# Designing a minibinder for a GPP34 family phosphoprotein

The target is a GPP34 family phosphoprotein from an Acidimicrobiia bacterium, or possibly one domain of it.

Target sequence: MGDVLRLVEEVTLLLRRDEDLAFTHVPTLSLRYGLAGAVLMDLAIENRIDTDLERLAVTDPTPVGDELLDPTLAEIAASDGHDTRHWLEQTAARADEIHAGVLERLIDRGVLERRQRSSKRLFGSVRSEVIDGEARRDVRVRVMSALLGDDIPDPRDVMLVCLADACGAFGELLARGEFADVIPRLEQLRKLELIGRAVFEAIEDSQVAMAASMMHHVV

Starting binder: QVNPFLLRLLIRLSELIGSGGEDDEEVIEAIKAVLREIFTDEEMDRIIDFIKNNKPDRKEIEDFLRSL

Modelled complex:
Amino acid sequence: MGDVLRLVEEVTLLLRRDEDLAFTHVPTLSLRYGLAGAVLMDLAIENRIDTDLERLAVTDPTPVGDELLDPTLAEIAASDGHDTRHWLEQTAARADEIHAGVLERLIDRGVLERRQRSSKRLFGSVRSEVIDGEARRDVRVRVMSALLGDDIPDPRDVMLVCLADACGAFGELLARGEFADVIPRLEQLRKLELIGRAVFEAIEDSQVAMAASMMHHVV
Amino acid sequence: QVNPFLLRLLIRLSELIGSGGEDDEEVIEAIKAVLREIFTDEEMDRIIDFIKNNKPDRKEIEDFLRSL
């Protein structure tokens, strides 16, 4: 049995840059939706939910046995009749809890290391440092291979690409003219990966709403 | 086990750096941009130095990747 990371863990590793372990290039709102989308995708991989554009449905309410996933599964199972966007928003409302749980699990796996900032406190500010650069590198290689490679990517890697795209992870790469042809490919993948499309749209809608609010306050 | 996509990227980079044609510079920079999405700045420096200084074949690239 391999130590396969959940999508929600891989998204967290993917969105970190460099060894400082801070999320520096993804807006907080994008990360919240990215984590929420990953939880829903992990539930779909575990055959607990099935999604379409109109309605997200529970196919099996049996707990996965995973603290990162089971609270969301229980909420969906308790309230029928909502679409994917609704559950994305509800799950994103728990993003801080999900993120903390992911970091703890990555620390338990030895991928990250907990650091305390001050000896004055029994619980210092949590910092995380990458201990296993191979785990992070593997996720990034798989993402680049799925995005740019010639082979048909594994469906799980397509999900990861769609989440990363929705969060804006490819902006610098896609700004280069040599990769302009990748953009239509990403648009096609969005059509096929319905949870990832919901994440993209939620982030886009939130950015529009934020811009409109800022204009309302112009002095 | 070395990822085949990554191995092909580095083989291609090694071939292009060795040829030295100016048409290749845009492709070289595109490959580097992809590698920067995968590797840290320190790892990138090691990779570039390795390719430039050793002009490695496929097996040498494969062994180098395993050493990272």

Every structure and binding effect described here is computed by a model rather than measured.

## 1. E37R/F39E/E43Q

What happens when the starting binder takes the swaps E37R/F39E/E43Q?

Prediction: The mutant is far less likely to bind, by the model, and has no reliable placement. Originally, binder E37 lies against target M144 and makes a backbone hydrogen bond with R140, while F39 touches target R137 and E43 forms a salt bridge with it. Removing that charge pair and adding arginine near an arginine-rich helix may both hurt.

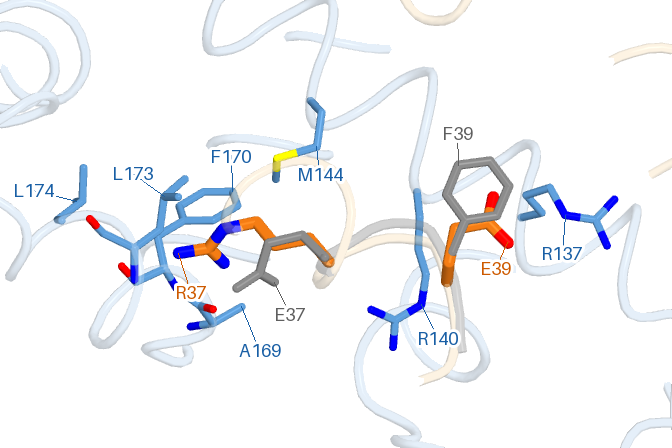
E37R and F39E overlaid on the starting pose near target R137, R140 and M144, with old side chains gray, new ones orange and target residues blue. Here and below, any dashes link polar atoms that lie close in one sampled model; only those that persist from model to model count as bonds in the text.

## 2. A30D/A33V/I38E

How does the starting binder respond to A30D/A33V/I38E in helix 2?

Prediction: It underperforms badly in silico, with no dependable bound structure. Binder A30 originally meets target E178 and F179, A33 meets R176, and I38 covers R140, V141 and M144. Plausibly, D30 repels E178 and E38 forces a charge onto a greasy surface, though these effects cannot be separated.

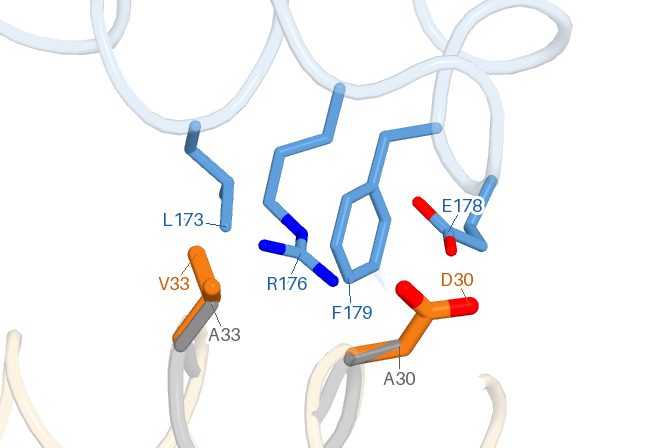
A30D and A33V overlaid on the starting pose beside target R176, E178 and F179.

## 3. N3H

What does N3H do in the binder's N-terminal loop?

Prediction: The modelled interaction gets stronger. Asparagine and histidine both rest against target V141, so the partner is unchanged. The flat imidazole ring may cover the valine better than a small amide does. This mutant becomes the parent sequence, the best so far and the base for further swaps.

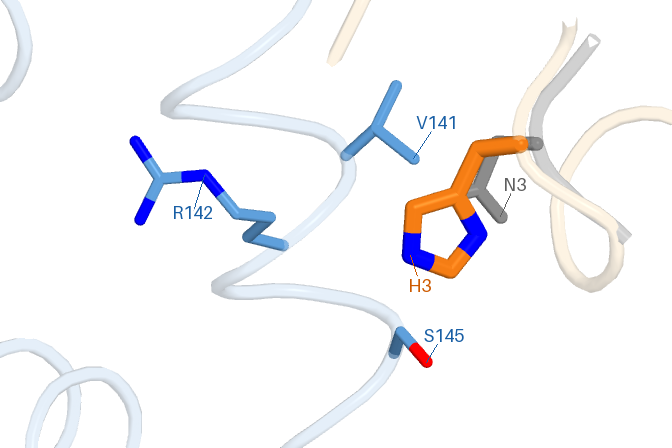
N3H with target V141, R142 and S145.

## 4. E42D

Does it matter if E42D shortens an acidic side chain in binder helix 3?

Prediction: The mutant is a poorer predicted binder, and the parent sequence stays. Neither residue keeps a consistent hold on the target, so contacts do not explain the loss. Aspartate's lower helix propensity is one possible cause.

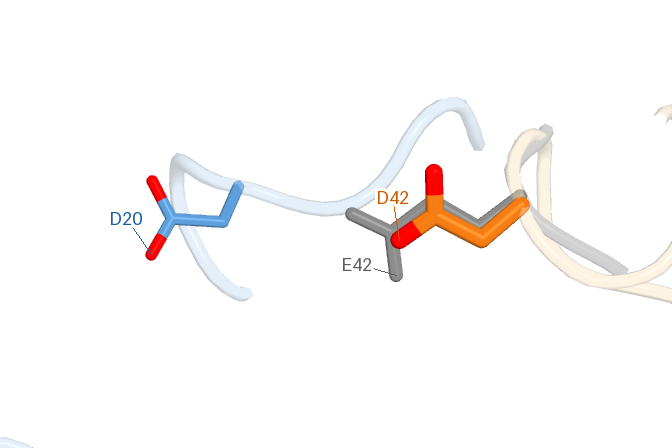
E42D with target D20.

## 5. L6W/I38V/E43R

What follows from L6W/I38V/E43R, a swap in each binder helix?

Prediction: The swaps are predicted to destabilize the complex severely, and the binder's position becomes uncertain. In the parent sequence, L6 touches target V141, I38 lies across R140, V141 and M144, and E43 pairs with R137. Tryptophan could crowd its site, valine offers less surface, and R43 would face a like charge. Any of these might contribute.

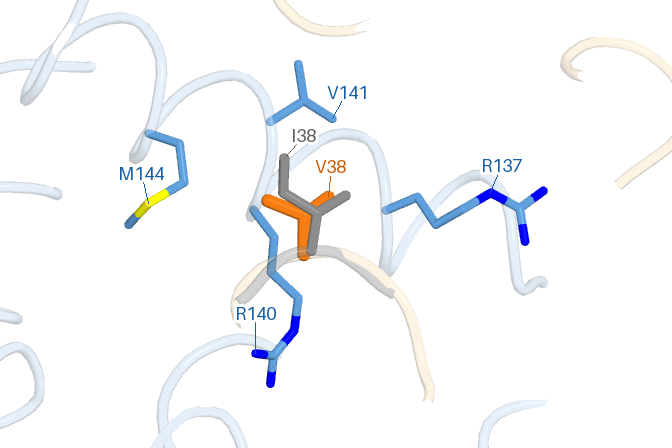
I38V overlaid on the parent pose among target R137, R140, V141 and M144.

## 6. K32E/E42D/I47V

How does the binder fare with K32E/E42D/I47V?

Prediction: The modelled interaction is essentially unchanged, and the parent sequence is retained. None of these positions engages the target consistently before or after, although binder I38 loses its packing against target R140. E42D underperformed alone, so its companions may offset it, but the contacts do not show how.

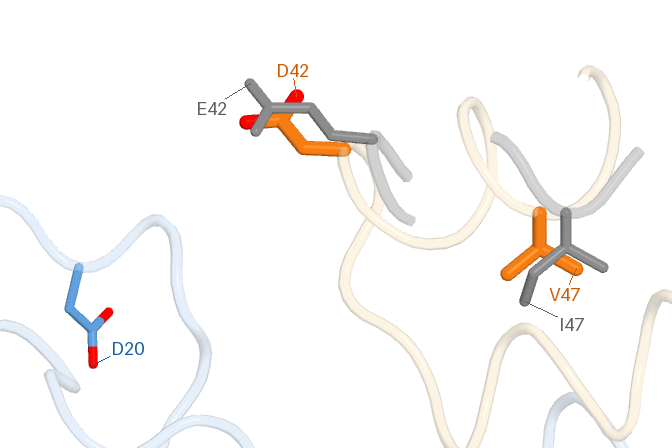
E42D and I47V with target D20.

## 7. L6G

What if L6G removes a side chain from binder helix 1?

Prediction: Binding becomes much less likely, by the model, which finds no trustworthy arrangement for the pair. Leucine provided a nonpolar contact with target V141. Glycine cannot supply that surface and also tends to loosen helices, so both packing and fold may suffer. This single swap shows that position 6 matters.

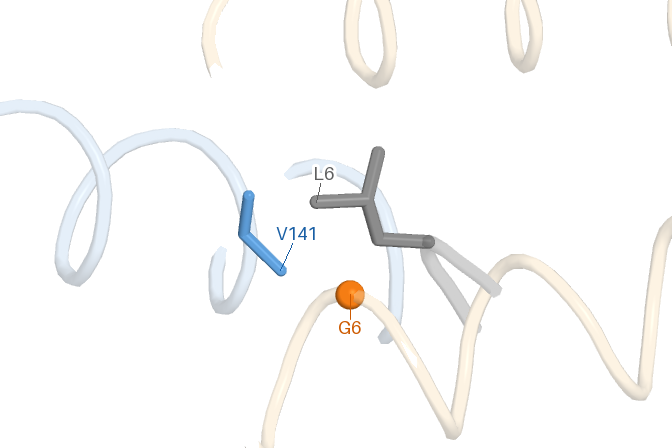
L6G beside target V141.

## 8. V27E/E37M/D41S

What is the effect of V27E/E37M/D41S, spanning binder helices 2 and 3?

Prediction: This mutant outperforms the parent sequence in silico and replaces it. M37 gives up the glutamate's backbone hydrogen bond with target R140, keeps M144, and reaches F23 and L173. A flexible, nonpolar side chain seems well suited to that hydrophobic pocket.

Binder S41 grazes target D20, where the former aspartate would have brought a like charge, and position 27 stays out of contact. Binder I38 adds target R137 and E43 adds a salt bridge with R136, while F5 loses G149 and V34 loses M144. The credit belongs to the combination.

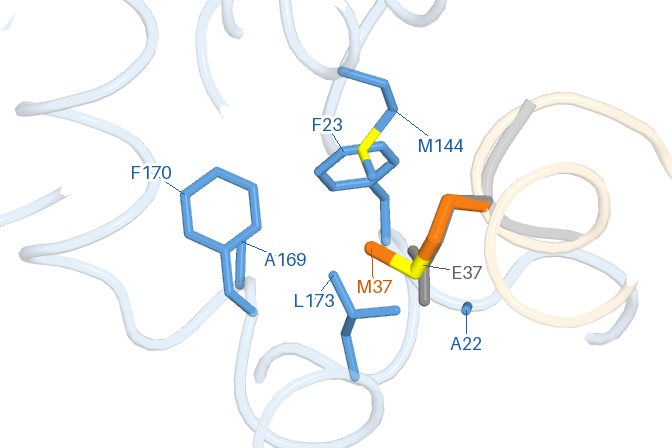
E37M among target A22, F23, M144 and L173.

## 9. F5L/V34F/E43M

Where does F5L/V34F/E43M leave the binder?

Prediction: It is a much poorer predicted binder. F5 spanned target M144, S145 and L148, whereas L5 retains only S145. M43 cannot reproduce the salt bridges with R136 and R137, and binder I38 loses its backbone hydrogen bond with R136. F34 adds target M144 to L148 and F179, and binder L68 gains a backbone hydrogen bond with R137, but the losses apparently dominate.

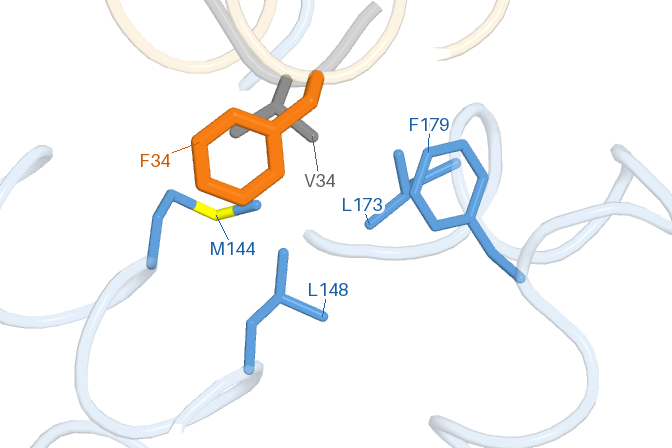
V34F with target M144, L148, L173 and F179.

## 10. H3D/M37V/L68E

What comes of H3D/M37V/L68E, which alters both ends of the binder and its middle?

Prediction: The modelled interaction gets far weaker. V37 still meets target M144 but no longer reaches F23 or L173, probably leaving the pocket underfilled. D3 keeps the contact with target V141, though a charge is an unlikely match for valine. E68 replaces a faint touch on target R137 with a backbone hydrogen bond, which does not rescue the mutant.

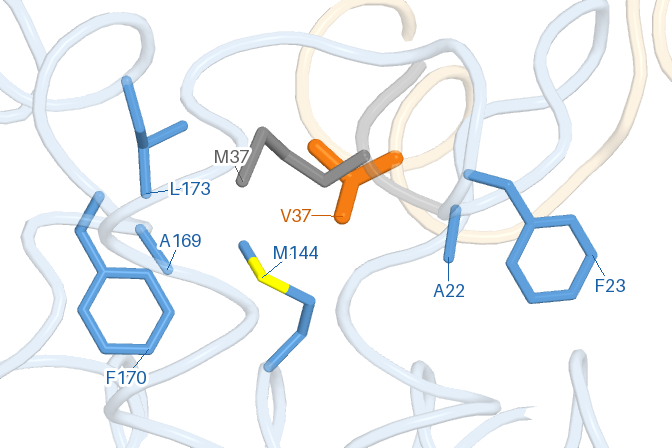
M37V with target A22, F23, M144 and L173.

## 11. L6I

Can the binder tell leucine from its isomer in L6I?

Prediction: The swap is predicted to destabilize the complex. I6 still touches target V141, but other contacts shift. Binder I38 loses R137 and moves its backbone hydrogen bond from R136 to R140, while E43 loses its salt bridge with R136. Branching nearer the backbone may change how the binder sits, suggesting that shape matters here as well as hydrophobicity.

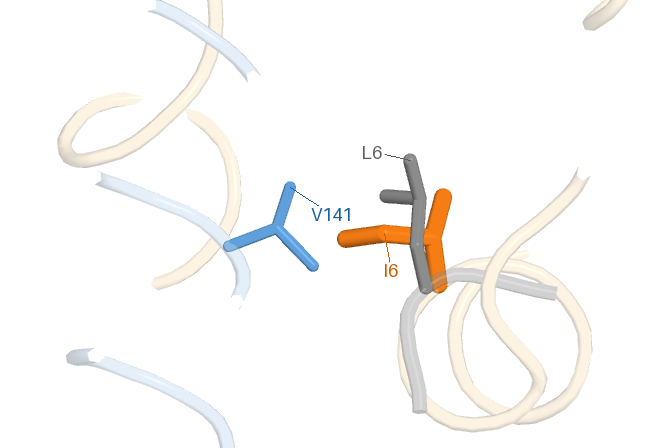
L6I beside target V141.

## 12. H3N/L16Y/I38G

How does H3N/L16Y/I38G compare with the parent sequence?

Prediction: The mutant underperforms by a wide margin in silico and cannot be placed with confidence. H3N undoes an earlier predicted gain, and binder L16 had no regular target partner. I38G is a strong suspect, since it removes a side chain spanning target R137, R140, V141 and M144, but it is not tested alone.

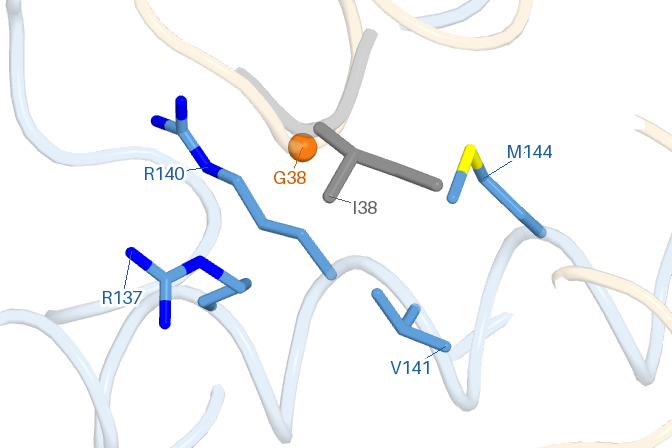
I38G with target R137, R140, V141 and M144.

## 13. R8K/E29Q/A30F

What does the model make of R8K/E29Q/A30F in binder helices 1 and 2?

Prediction: The mutant is more likely to bind, by the model, and becomes the parent sequence. F30 meets target E178 and F179 as alanine did, but its ring offers more surface and may pair well with the aromatic F179. Position 8 stays out of contact, and Q29 drops a faint touch on target R176. Binder M37 gains A22 while A33 loses R176. F30 is a plausible contributor, though no mutant isolates it.

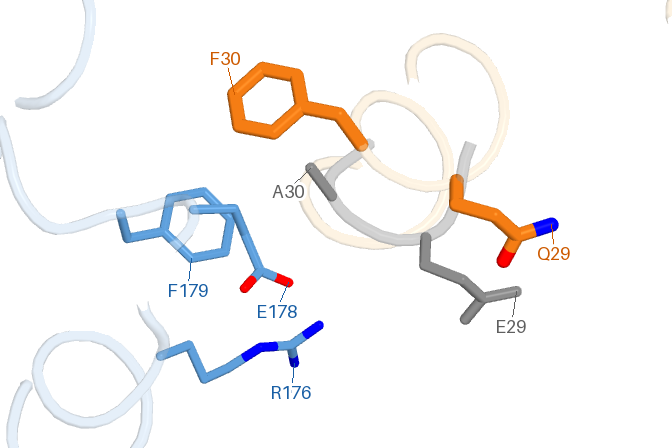
A30F and E29Q near target R176, E178 and F179.

## 14. E42S

What happens when E42S removes a charge from binder helix 3?

Prediction: The modelled interaction weakens. E42 only brushed target D20, and serine has no lasting contact. Binder S41 loses the hydrogen bonds it makes with D20 in the parent sequence, and M37 loses A22, although F30 gains L148 and T40 gains D20. Like aspartate, serine favors helices less than glutamate does, so E42 may help by holding its neighbors in position.

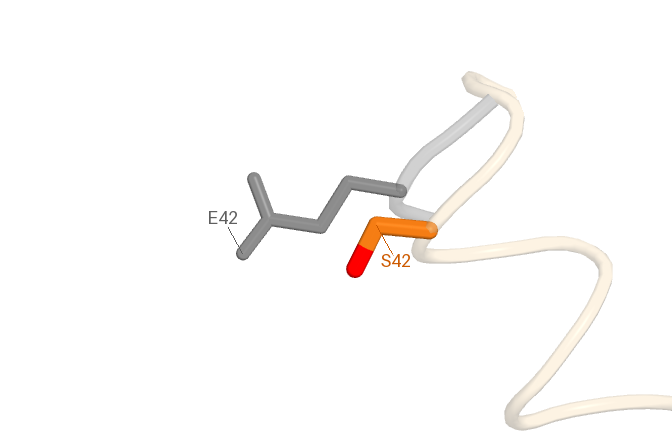
E42S, with no target residue close enough to be drawn.

## 15. F30D/V34A/E43D

What results when F30D/V34A/E43D shrinks several binder side chains?

Prediction: The mutant is a poorer predicted binder. D30 stays against target E178 and F179 but puts a negative charge next to E178. A34 only skims M144, L148 and F179, which valine covered. D43 keeps the charge yet loses the salt bridges with target R136 and R137, suggesting that glutamate's reach matters.

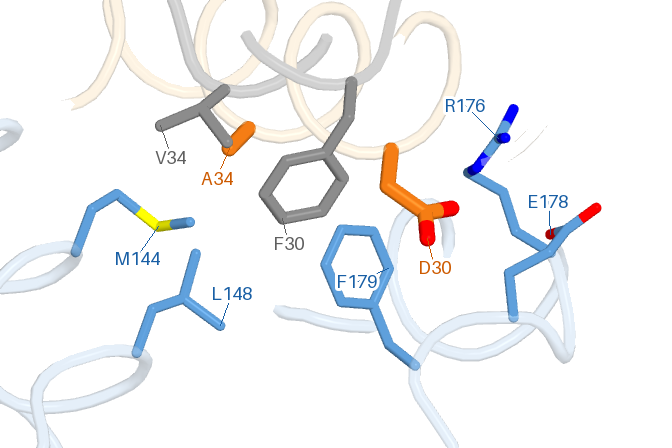
F30D and V34A with target M144, L148, E178 and F179.

## 16. M37L/E43Q/L68M

How do the chemically modest swaps M37L/E43Q/L68M affect the binder?

Prediction: Together they are predicted to destabilize the complex greatly. L37 keeps target F23, M144 and L173, loses A22, and adds F179 and a backbone hydrogen bond with R140, so the pocket remains occupied. Neutral Q43 forfeits the salt bridges with R136 and R137, and M68 only grazes R137, where leucine sat snugly. The loosened hold on these arginines is the likelier explanation.

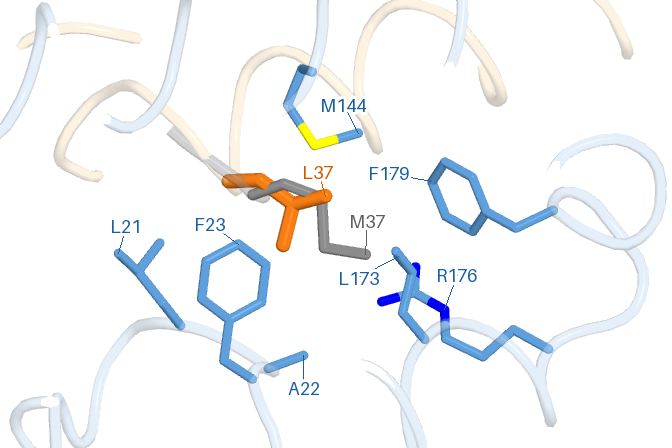
M37L among target A22, F23, M144, L173 and F179.

## 17. L68R

What does L68R do at the binder's C-terminus?

Prediction: The mutant is far less likely to bind, by the model. R68 forms a salt bridge with target E134, but replaces leucine's packing against R137 with a nearby like charge. Binder E43 loses its salt bridge with R136, and S41 its hydrogen bonds with D20. Repulsion from R137 may disturb this whole region, outweighing the new charge pair.

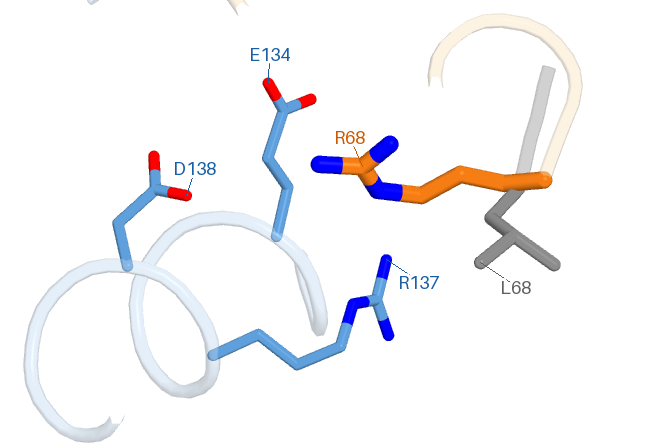
L68R with target E134, R137 and D138.

## What the target wants from a binder

The best design is mutant 13, carrying N3H/R8K/V27E/E29Q/A30F/E37M/D41S. It is a far better predicted binder than the starting sequence, and its interface is modelled with confidence.

Final binder: QVHPFLLKLLIRLSELIGSGGEDDEEEIQFIKAVLRMIFTSEEMDRIIDFIKNNKPDRKEIEDFLRSL

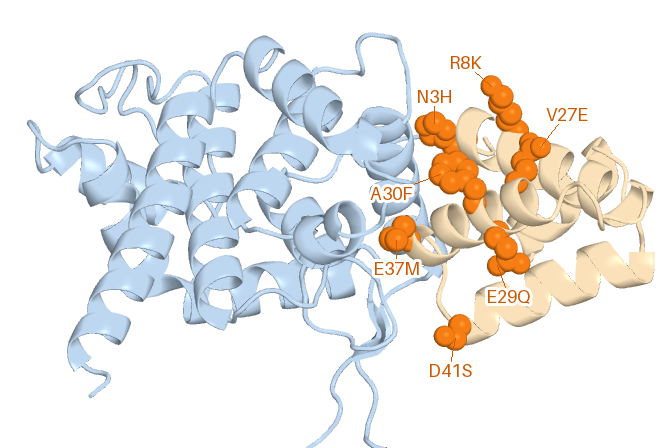
The final complex, with the target pale blue, the binder pale orange and side chains that differ from the start as orange spheres.

The predictions favor broad nonpolar coverage of target V141, M144, L148 and F179. Binder H3 and L6 meet V141, and single swaps support histidine over asparagine and leucine over isoleucine or glycine. Aromatic F5 spans M144, S145 and L148, while F30, A33 and V34 gather around F179. Long, flexible M37 reaches A22, F23, M144 and L173, and I38 lies across the helix bearing R137, R140, V141 and M144. Support for these latter positions comes from combined swaps and is less direct.

At the polar edge, the predictions favor a full-length glutamate at binder position 43 to pair with target R136 and R137. Every mutant replacing it underperforms in silico, though always alongside other swaps. Hydrophobic F39 and L68 rest against R137, S41 hydrogen-bonds with target D20, and E42 appears to help indirectly.

The predictions disfavor positive charge near target R137, negative charge near E178, and small or charged residues at the binder's hydrophobic anchors. They also caution against gaining a new contact at the expense of the established ones around it.